Researcher: A tryptophan sits in a helix at the binding site of this target, a DUF6908 domain-containing protein from Gammaproteobacteria.

The target sequence is: MKTVFEKNYDLMVKLGIILEDNTVPSYRKSISSGVMDLVVERNELTDGFNDQKCIGFSIAHYFVQCGDLCSDPIMEILYYPDTNMVEAYSFEMSLPPMYEVVYPLPGKVNVKAKKSQNSFLHSWLNNLVAQGHGVKWEDRSAAA

The starting minibinder is: GSMTLKEYKEKVKEQAEQLIKDFIEKTRKAAGRKPTRKELEAFEEYVKGYLDLKLMYIDILIKEEEEEEQQ

Predicted starting complex, target first:
Amino acid sequence: MKTVFEKNYDLMVKLGIILEDNTVPSYRKSISSGVMDLVVERNELTDGFNDQKCIGFSIAHYFVQCGDLCSDPIMEILYYPDTNMVEAYSFEMSLPPMYEVVYPLPGKVNVKAKKSQNSFLHSWLNNLVAQGHGVKWEDRSAAA
Amino acid sequence: GSMTLKEYKEKVKEQAEQLIKDFIEKTRKAAGRKPTRKELEAFEEYVKGYLDLKLMYIDILIKEEEEEEQQ
């Protein structure tokens, strides 16, 4: 039986967020008609919990109407290539403000946030699949 | 202390109402008219999808809080 961390990894591969070569692109935007774009962006997060090698990235929806552009909601994700697992690192929304992090300090785990955020991530990724995300991607120009 | 989860849920719903109002006002300022029914319905559907996601997370948190109180 797969854990939620393994299930979320599988969904990330299905959506093209994690590529077959075990990488995450520095930036990608998935477009699906009638729903918000999905933005994936690799970041500079360091080693994961217990010195496991990991790749950090975010997934977010951007609000594009009637004001300043902001990411809302946004999750930071840790991807562990050696074990084909992902886990939530943090959740943030801007309106109203909410921020919660799974690993608030070195060696510390917010167990409640870990459970809730990984469960939510599973629901969000299934929602993205149902919305048709992961098919049409906007490629970033060479202006890295 | 801080805002309860149910209060967060209400704030998300209020955001939806405010986004609709802002869309109507911006259309009036930009185009000199109210949005058409089709434009308004499309924007309302977009806003609904956005807020349903945030409500989903808050509902997960509410469910977990209620389960802890019953133990």

Modeller: That is the target's W124, and the binder's second helix lies against it. Every structure and outcome here is computed, with no assay behind it.

Researcher: How does K26R+L53D+L61E affect complex formation?

Modeller: It is predicted to be strongly disfavoured, with no reliable pose. In the parent sequence, L53 rests against the target's P73, F120 and W124, while K26 and L61 make little contact. Burying a charge among those rings is plausibly costly, though three changes share the result.

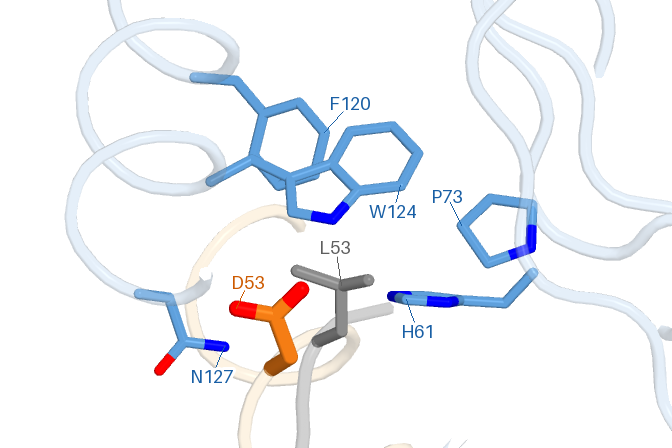
L53D, overlaid on the earlier pose near the target's P73, F120 and W124, with the old side chain gray, the new one orange and target residues blue. Dashes in these pictures mark polar contacts in a single prediction; the description keeps to bonds found in a majority of the models.

Researcher: Is F43H+K54W+Y57I an upgrade?

Modeller: No, a large predicted downgrade, and the binder cannot be placed confidently. The parent's K54 forms a salt bridge with the target's D72 and a hydrogen bond to its L95 backbone. Binder Y57 lies against the target's F91, M98 and F120, while F43 has no consistent contact. Losing the charge, the ring or both could explain it.

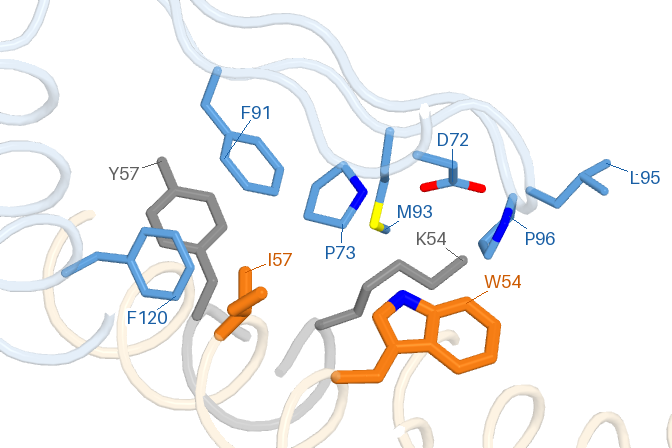
K54W and Y57I, overlaid on the earlier pose near the target's D72, F91, M93 and F120.

Researcher: Tell me what L53Q+I62K+E68A does to affinity.

Modeller: It lowers predicted affinity and leaves the pose uncertain. Glutamine puts a polar group at L53's hydrophobic contact, and alanine cannot keep E68's salt bridge to the target's K112. Binder I62 has no regular contact to lose, so the other two are likelier causes.

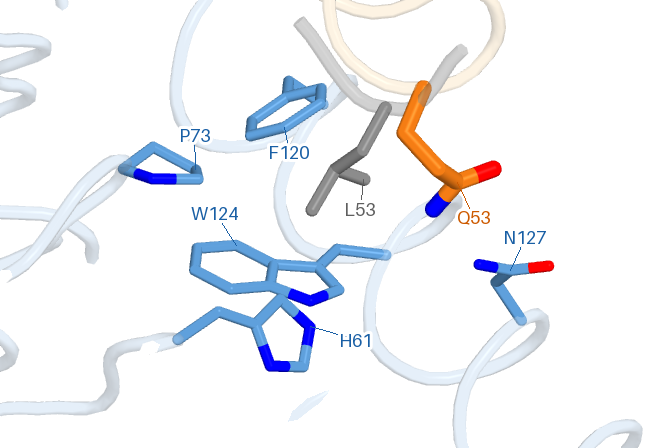
L53Q, overlaid on the earlier pose near the target's P73, F120 and W124.

Researcher: Does V12I+K26R+E45K make the binder less effective?

Modeller: No, it is predicted to be more effective, and this becomes the parent sequence. Binder V12 touches the target's P96, and the longer isoleucine also reaches its M93. Binder I58 gains contact with the target's M98, while R26 and K45 only graze the target's Q65 and G34. Fuller hydrophobic packing may help, but no change is isolated.

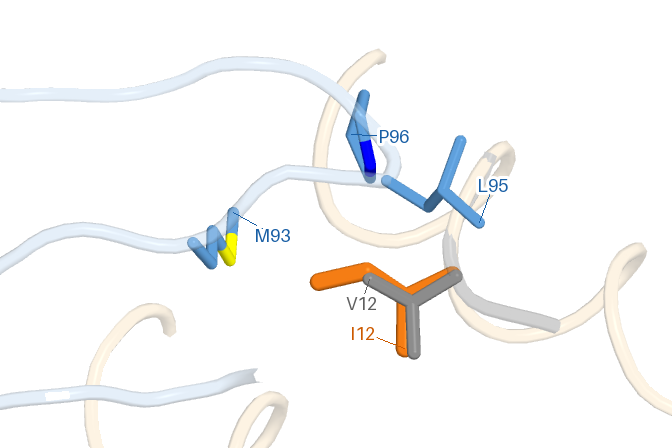
V12I beside the target's M93, L95 and P96.

Researcher: What does the reversal, R26K, do to complex formation?

Modeller: It is predicted to leave it about the same. The faint contact with the target's Q65 disappears, suggesting the previous gain comes from I12, K45 or both. The parent sequence keeps R26.

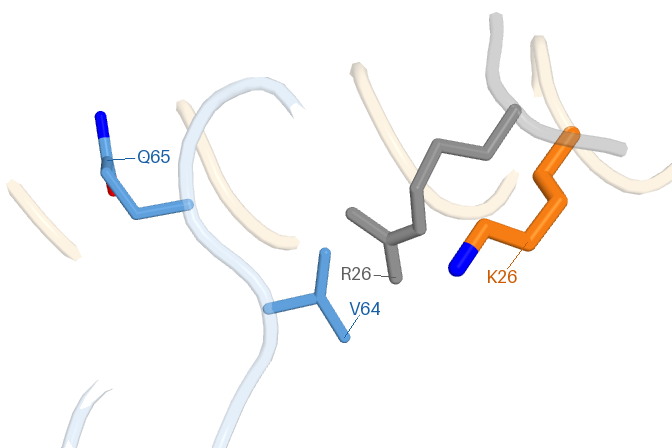
R26K near the target's V64 and Q65.

Researcher: Is E64Q an upgrade?

Modeller: Yes, a predicted upgrade, and it is carried forward. The glutamate rests on the target's S116, whereas glutamine lies against its K112 and hydrogen-bonds to that residue's backbone. An amide can donate a hydrogen bond, which a carboxylate cannot, and that may outweigh binder Y57 losing contact with the target's S116.

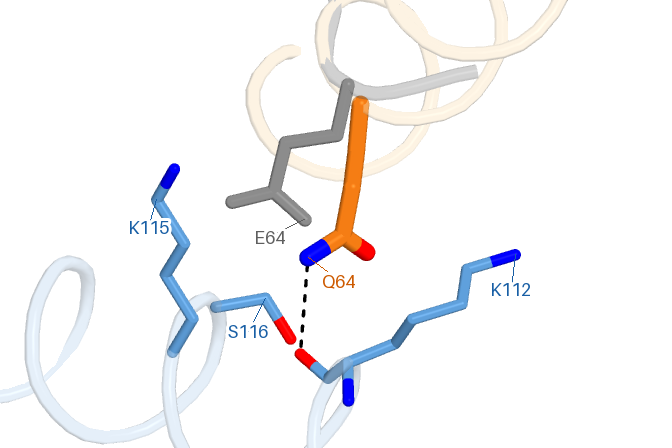
E64Q beside the target's K112, K115 and S116.

Researcher: And the effect of Y8G+D22N+K54D on affinity?

Modeller: Predicted affinity falls sharply, and no dependable pose emerges. Glycine removes the Y8 side chain, which covers the target's M93, P96 and M98 and bonds to its P97 backbone. K54D puts a negative charge where it would face the target's D72. Either could be damaging, whereas binder D22 only skims the surface.

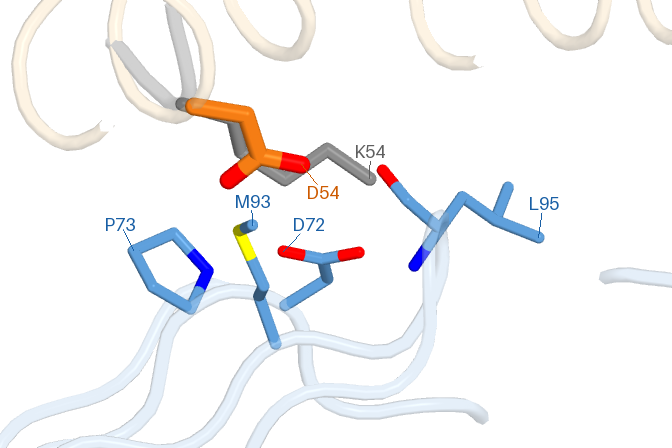
K54D near the target's D72, P73, M93 and L95.

Researcher: Does E68D make the binder less effective?

Modeller: No, about equally effective in the prediction, so E68 stays. The shorter aspartate loses packing against the target's K112 but keeps the salt bridge, suggesting that side-chain length matters little here.

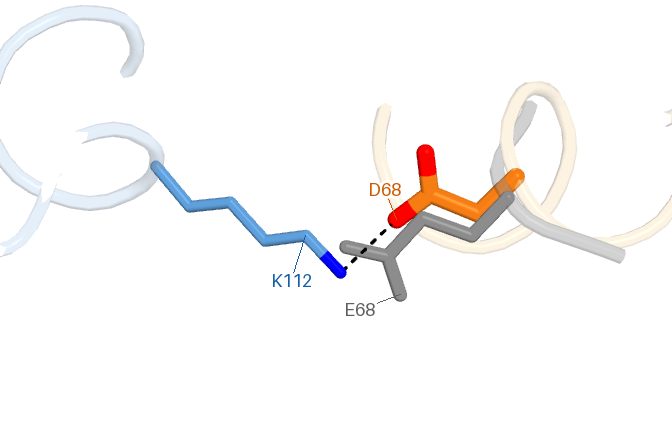
E68D beside the target's K112.

Researcher: What do you predict for complex formation with K11I?

Modeller: Essentially no effect. Lysine and isoleucine both lean on the target's P96, so that contact seems to need a hydrocarbon surface more than a charge. The parent sequence keeps K11.

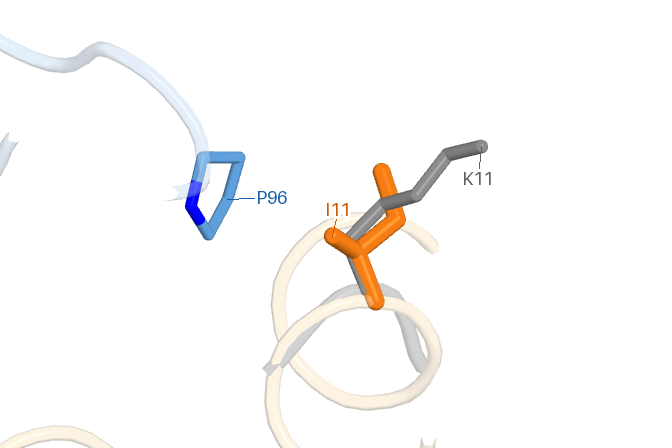
K11I beside the target's P96.

Researcher: Is K54L+Y57W+I60E an upgrade?

Modeller: No, a steep predicted downgrade, without a trustworthy pose. Leucine cannot pair with the target's D72. Tryptophan is bulkier than Y57 and lacks the hydroxyl that bonds to the target's E100 in the parent. Glutamate brings charge to where I60 meets the target's S116 and F120. Their effects cannot be separated.

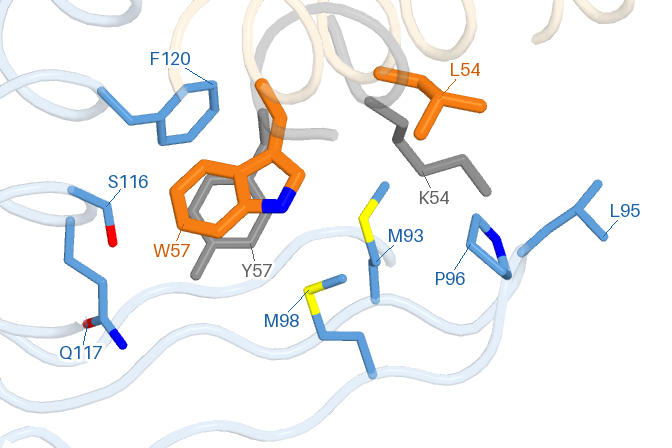
Y57W and K54L near the target's M93, L95, M98 and F120.

Researcher: What does I58T do to affinity?

Modeller: It greatly lowers predicted affinity. Isoleucine packs against the target's M98, while threonine only brushes its M93. A smaller, more polar side chain probably suits these methionines poorly, although the contacts hardly explain so large a drop.

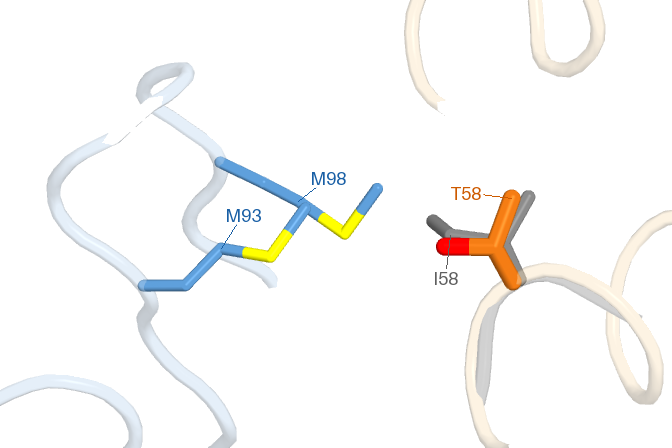
I58T near the target's M93 and M98.

Researcher: Does K11R make the binder less effective?

Modeller: No, it is predicted to work about as well, and is not kept. Arginine rests on the target's P96 just as lysine and isoleucine do, consistent with a tolerant position.

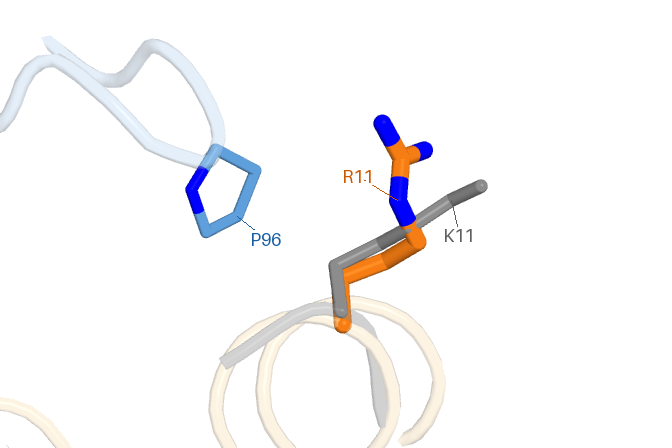
K11R beside the target's P96.

Researcher: How does Y50Q affect complex formation?

Modeller: It is predicted to be favoured, and Q50 joins the parent sequence. The tyrosine contacts the target's M36 and F63 and hydrogen-bonds to its D72. Glutamine gives up the first two and bonds to the backbone of the target's D72. Binder A42 and F43 now reach the target's F63, and binder Y46 reaches its Y62. Removing the ring may let the helix settle against that loop.

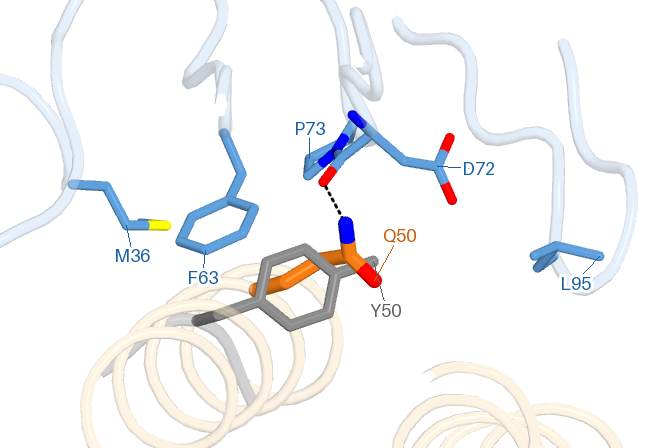
Y50Q near the target's M36, F63 and D72.

Researcher: Is Y46I+K54N+M56G an upgrade?

Modeller: No, a major predicted downgrade. Binder Y46 spans the target's M36, H61, Y62, F63 and C70, bonding to the last one's backbone; isoleucine reaches only the target's V35 and M36. Binder N54 hydrogen-bonds to the target's D72, but the salt bridge is gone. Glycine surrenders nearly all of M56's contact with the target's F120, S123 and W124, and may weaken the helix. All three could contribute.

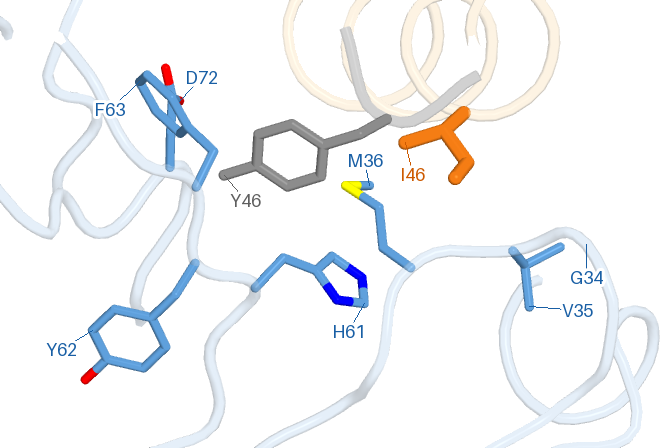
Y46I near the target's V35, M36, Y62 and F63.

Researcher: Tell me what G49D+Q50G+L53I does to affinity.

Modeller: It leaves predicted affinity roughly unchanged, so the parent sequence stands. Binder I53 keeps leucine's contacts with the target's P73, F120 and W124, and binder D49 makes only glancing ones. Glycine loses Q50's hydrogen bond, but binder Q15 gains bonds to the target's Q65 and D72, perhaps compensating. This fits the idea that shedding the ring at position 50 matters more than having glutamine.

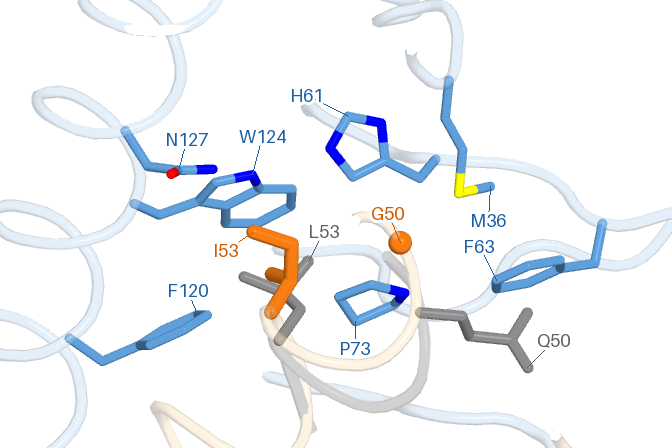
L53I and Q50G near the target's M36, F63, P73, F120 and W124.

Researcher: Does K11E+I12L+L53N make the binder less effective?

Modeller: Yes, far less effective by prediction, with no clear pose. Asparagine again makes L53's hydrophobic position polar, so it is my main suspect. However, the other changes alter two residues resting on the target's P96, and may add to the loss.

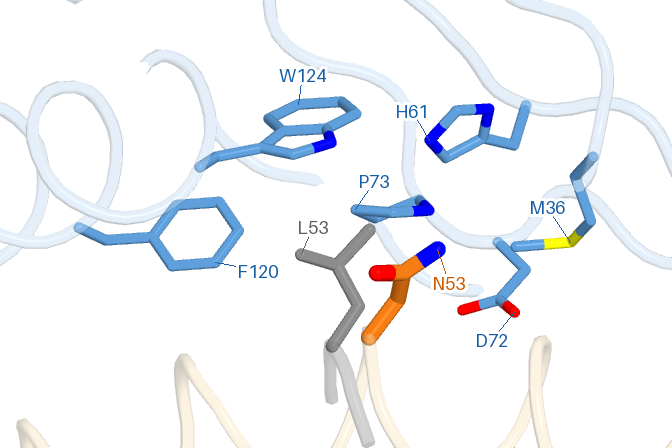
L53N near the target's P73, F120 and W124.

Researcher: What happens to complex formation with L19V+R26F+L53D?

Modeller: It is predicted to be heavily disfavoured. Binder D53 still touches the target's P73 and W124, even hydrogen-bonding to the tryptophan, but loses its F120. Valine loosens L19's contact with the target's L95, while binder F26 picks up the target's C66. One hydrogen bond probably cannot repay burying a carboxylate, though that change is not isolated.

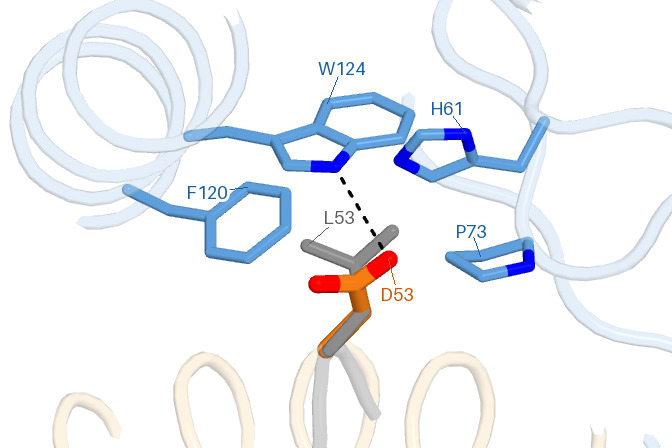
L53D near the target's H61, P73, F120 and W124.

Researcher: Is L61Y an upgrade?

Modeller: No, a predicted downgrade. Leucine scarcely meets the target, whereas tyrosine contacts its E100, K112 and S116 and hydrogen-bonds to the glutamate. Meanwhile, binder E65 replaces E68 as the salt-bridge partner of the target's K112, and binder Y57 loses the target's S116. The ring may crowd its neighbours, but the contacts leave the cause unclear.

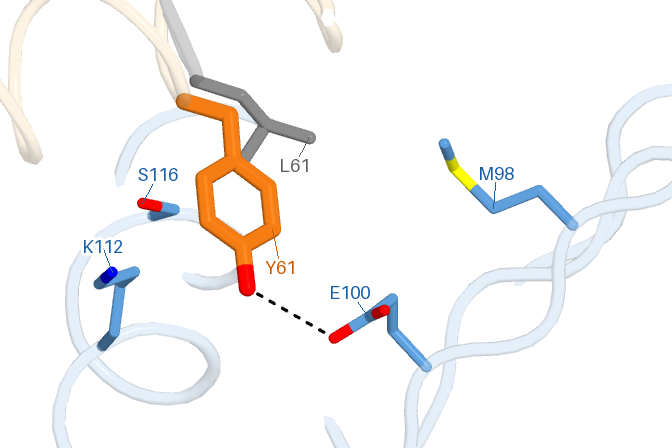
L61Y near the target's M98, E100, K112 and S116.

Researcher: And what does E39H+A42I+M56I do to affinity?

Modeller: Predicted affinity is about unchanged, and none is kept. Binder H39 and I42 make no lasting contact, giving up E39's faint touch on the target's Q65 and A42's packing on its F63. Binder I56 retains only the target's F120, which may suffice. Binder I58 also loses the target's M98, so that contact alone is unlikely to explain the I58T result.

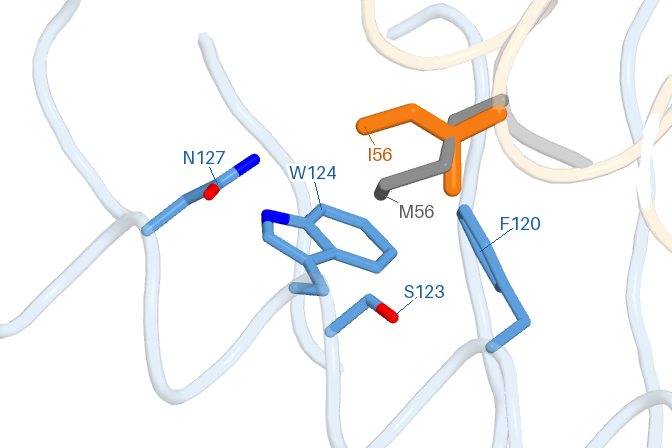
M56I near the target's F120, S123 and W124.

Researcher: Which design is best overall?

Modeller: The one carrying V12I+K26R+E45K+Y50Q+E64Q, predicted to be far better than the start, with a confidently modelled interface.

Its sequence is: GSMTLKEYKEKIKEQAEQLIKDFIERTRKAAGRKPTRKELEAFEKYVKGQLDLKLMYIDILIKQEEEEEQQ

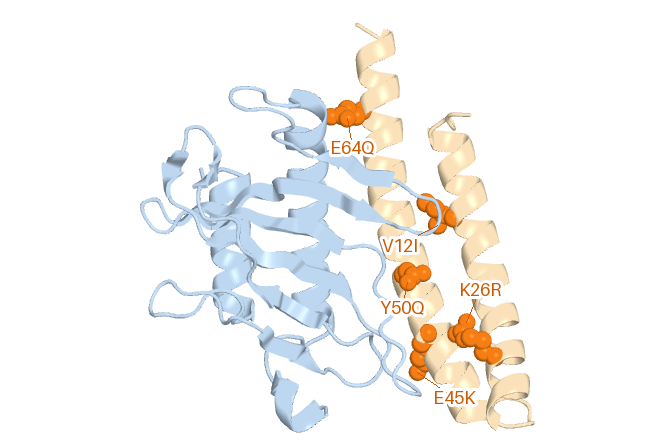
The final complex, with the target pale blue, the binder pale orange and side chains that differ from the start as orange spheres.

Researcher: So what does this target want from a binder?

Modeller: The predictions favour a hydrophobic helix face, with leucine or isoleucine at binder position 53 against the target's P73, F120 and W124, and nonpolar residues at 56 and 60 beside it. They favour keeping binder K54 opposite the target's D72, and tyrosines at 8, 46 and 57, where each spans several target residues. All of that rests on combined changes, as does isoleucine at 12.

Single changes support isoleucine over threonine at binder position 58, and glutamine at 50 and 64, where it bonds to the target's backbone. Position 11 accepts lysine, arginine or isoleucine, and 68 takes either acid. The predictions argue against polar residues at 53, losing the positive charge at 54, and tyrosine at 50 or 61, even though it makes more contacts there.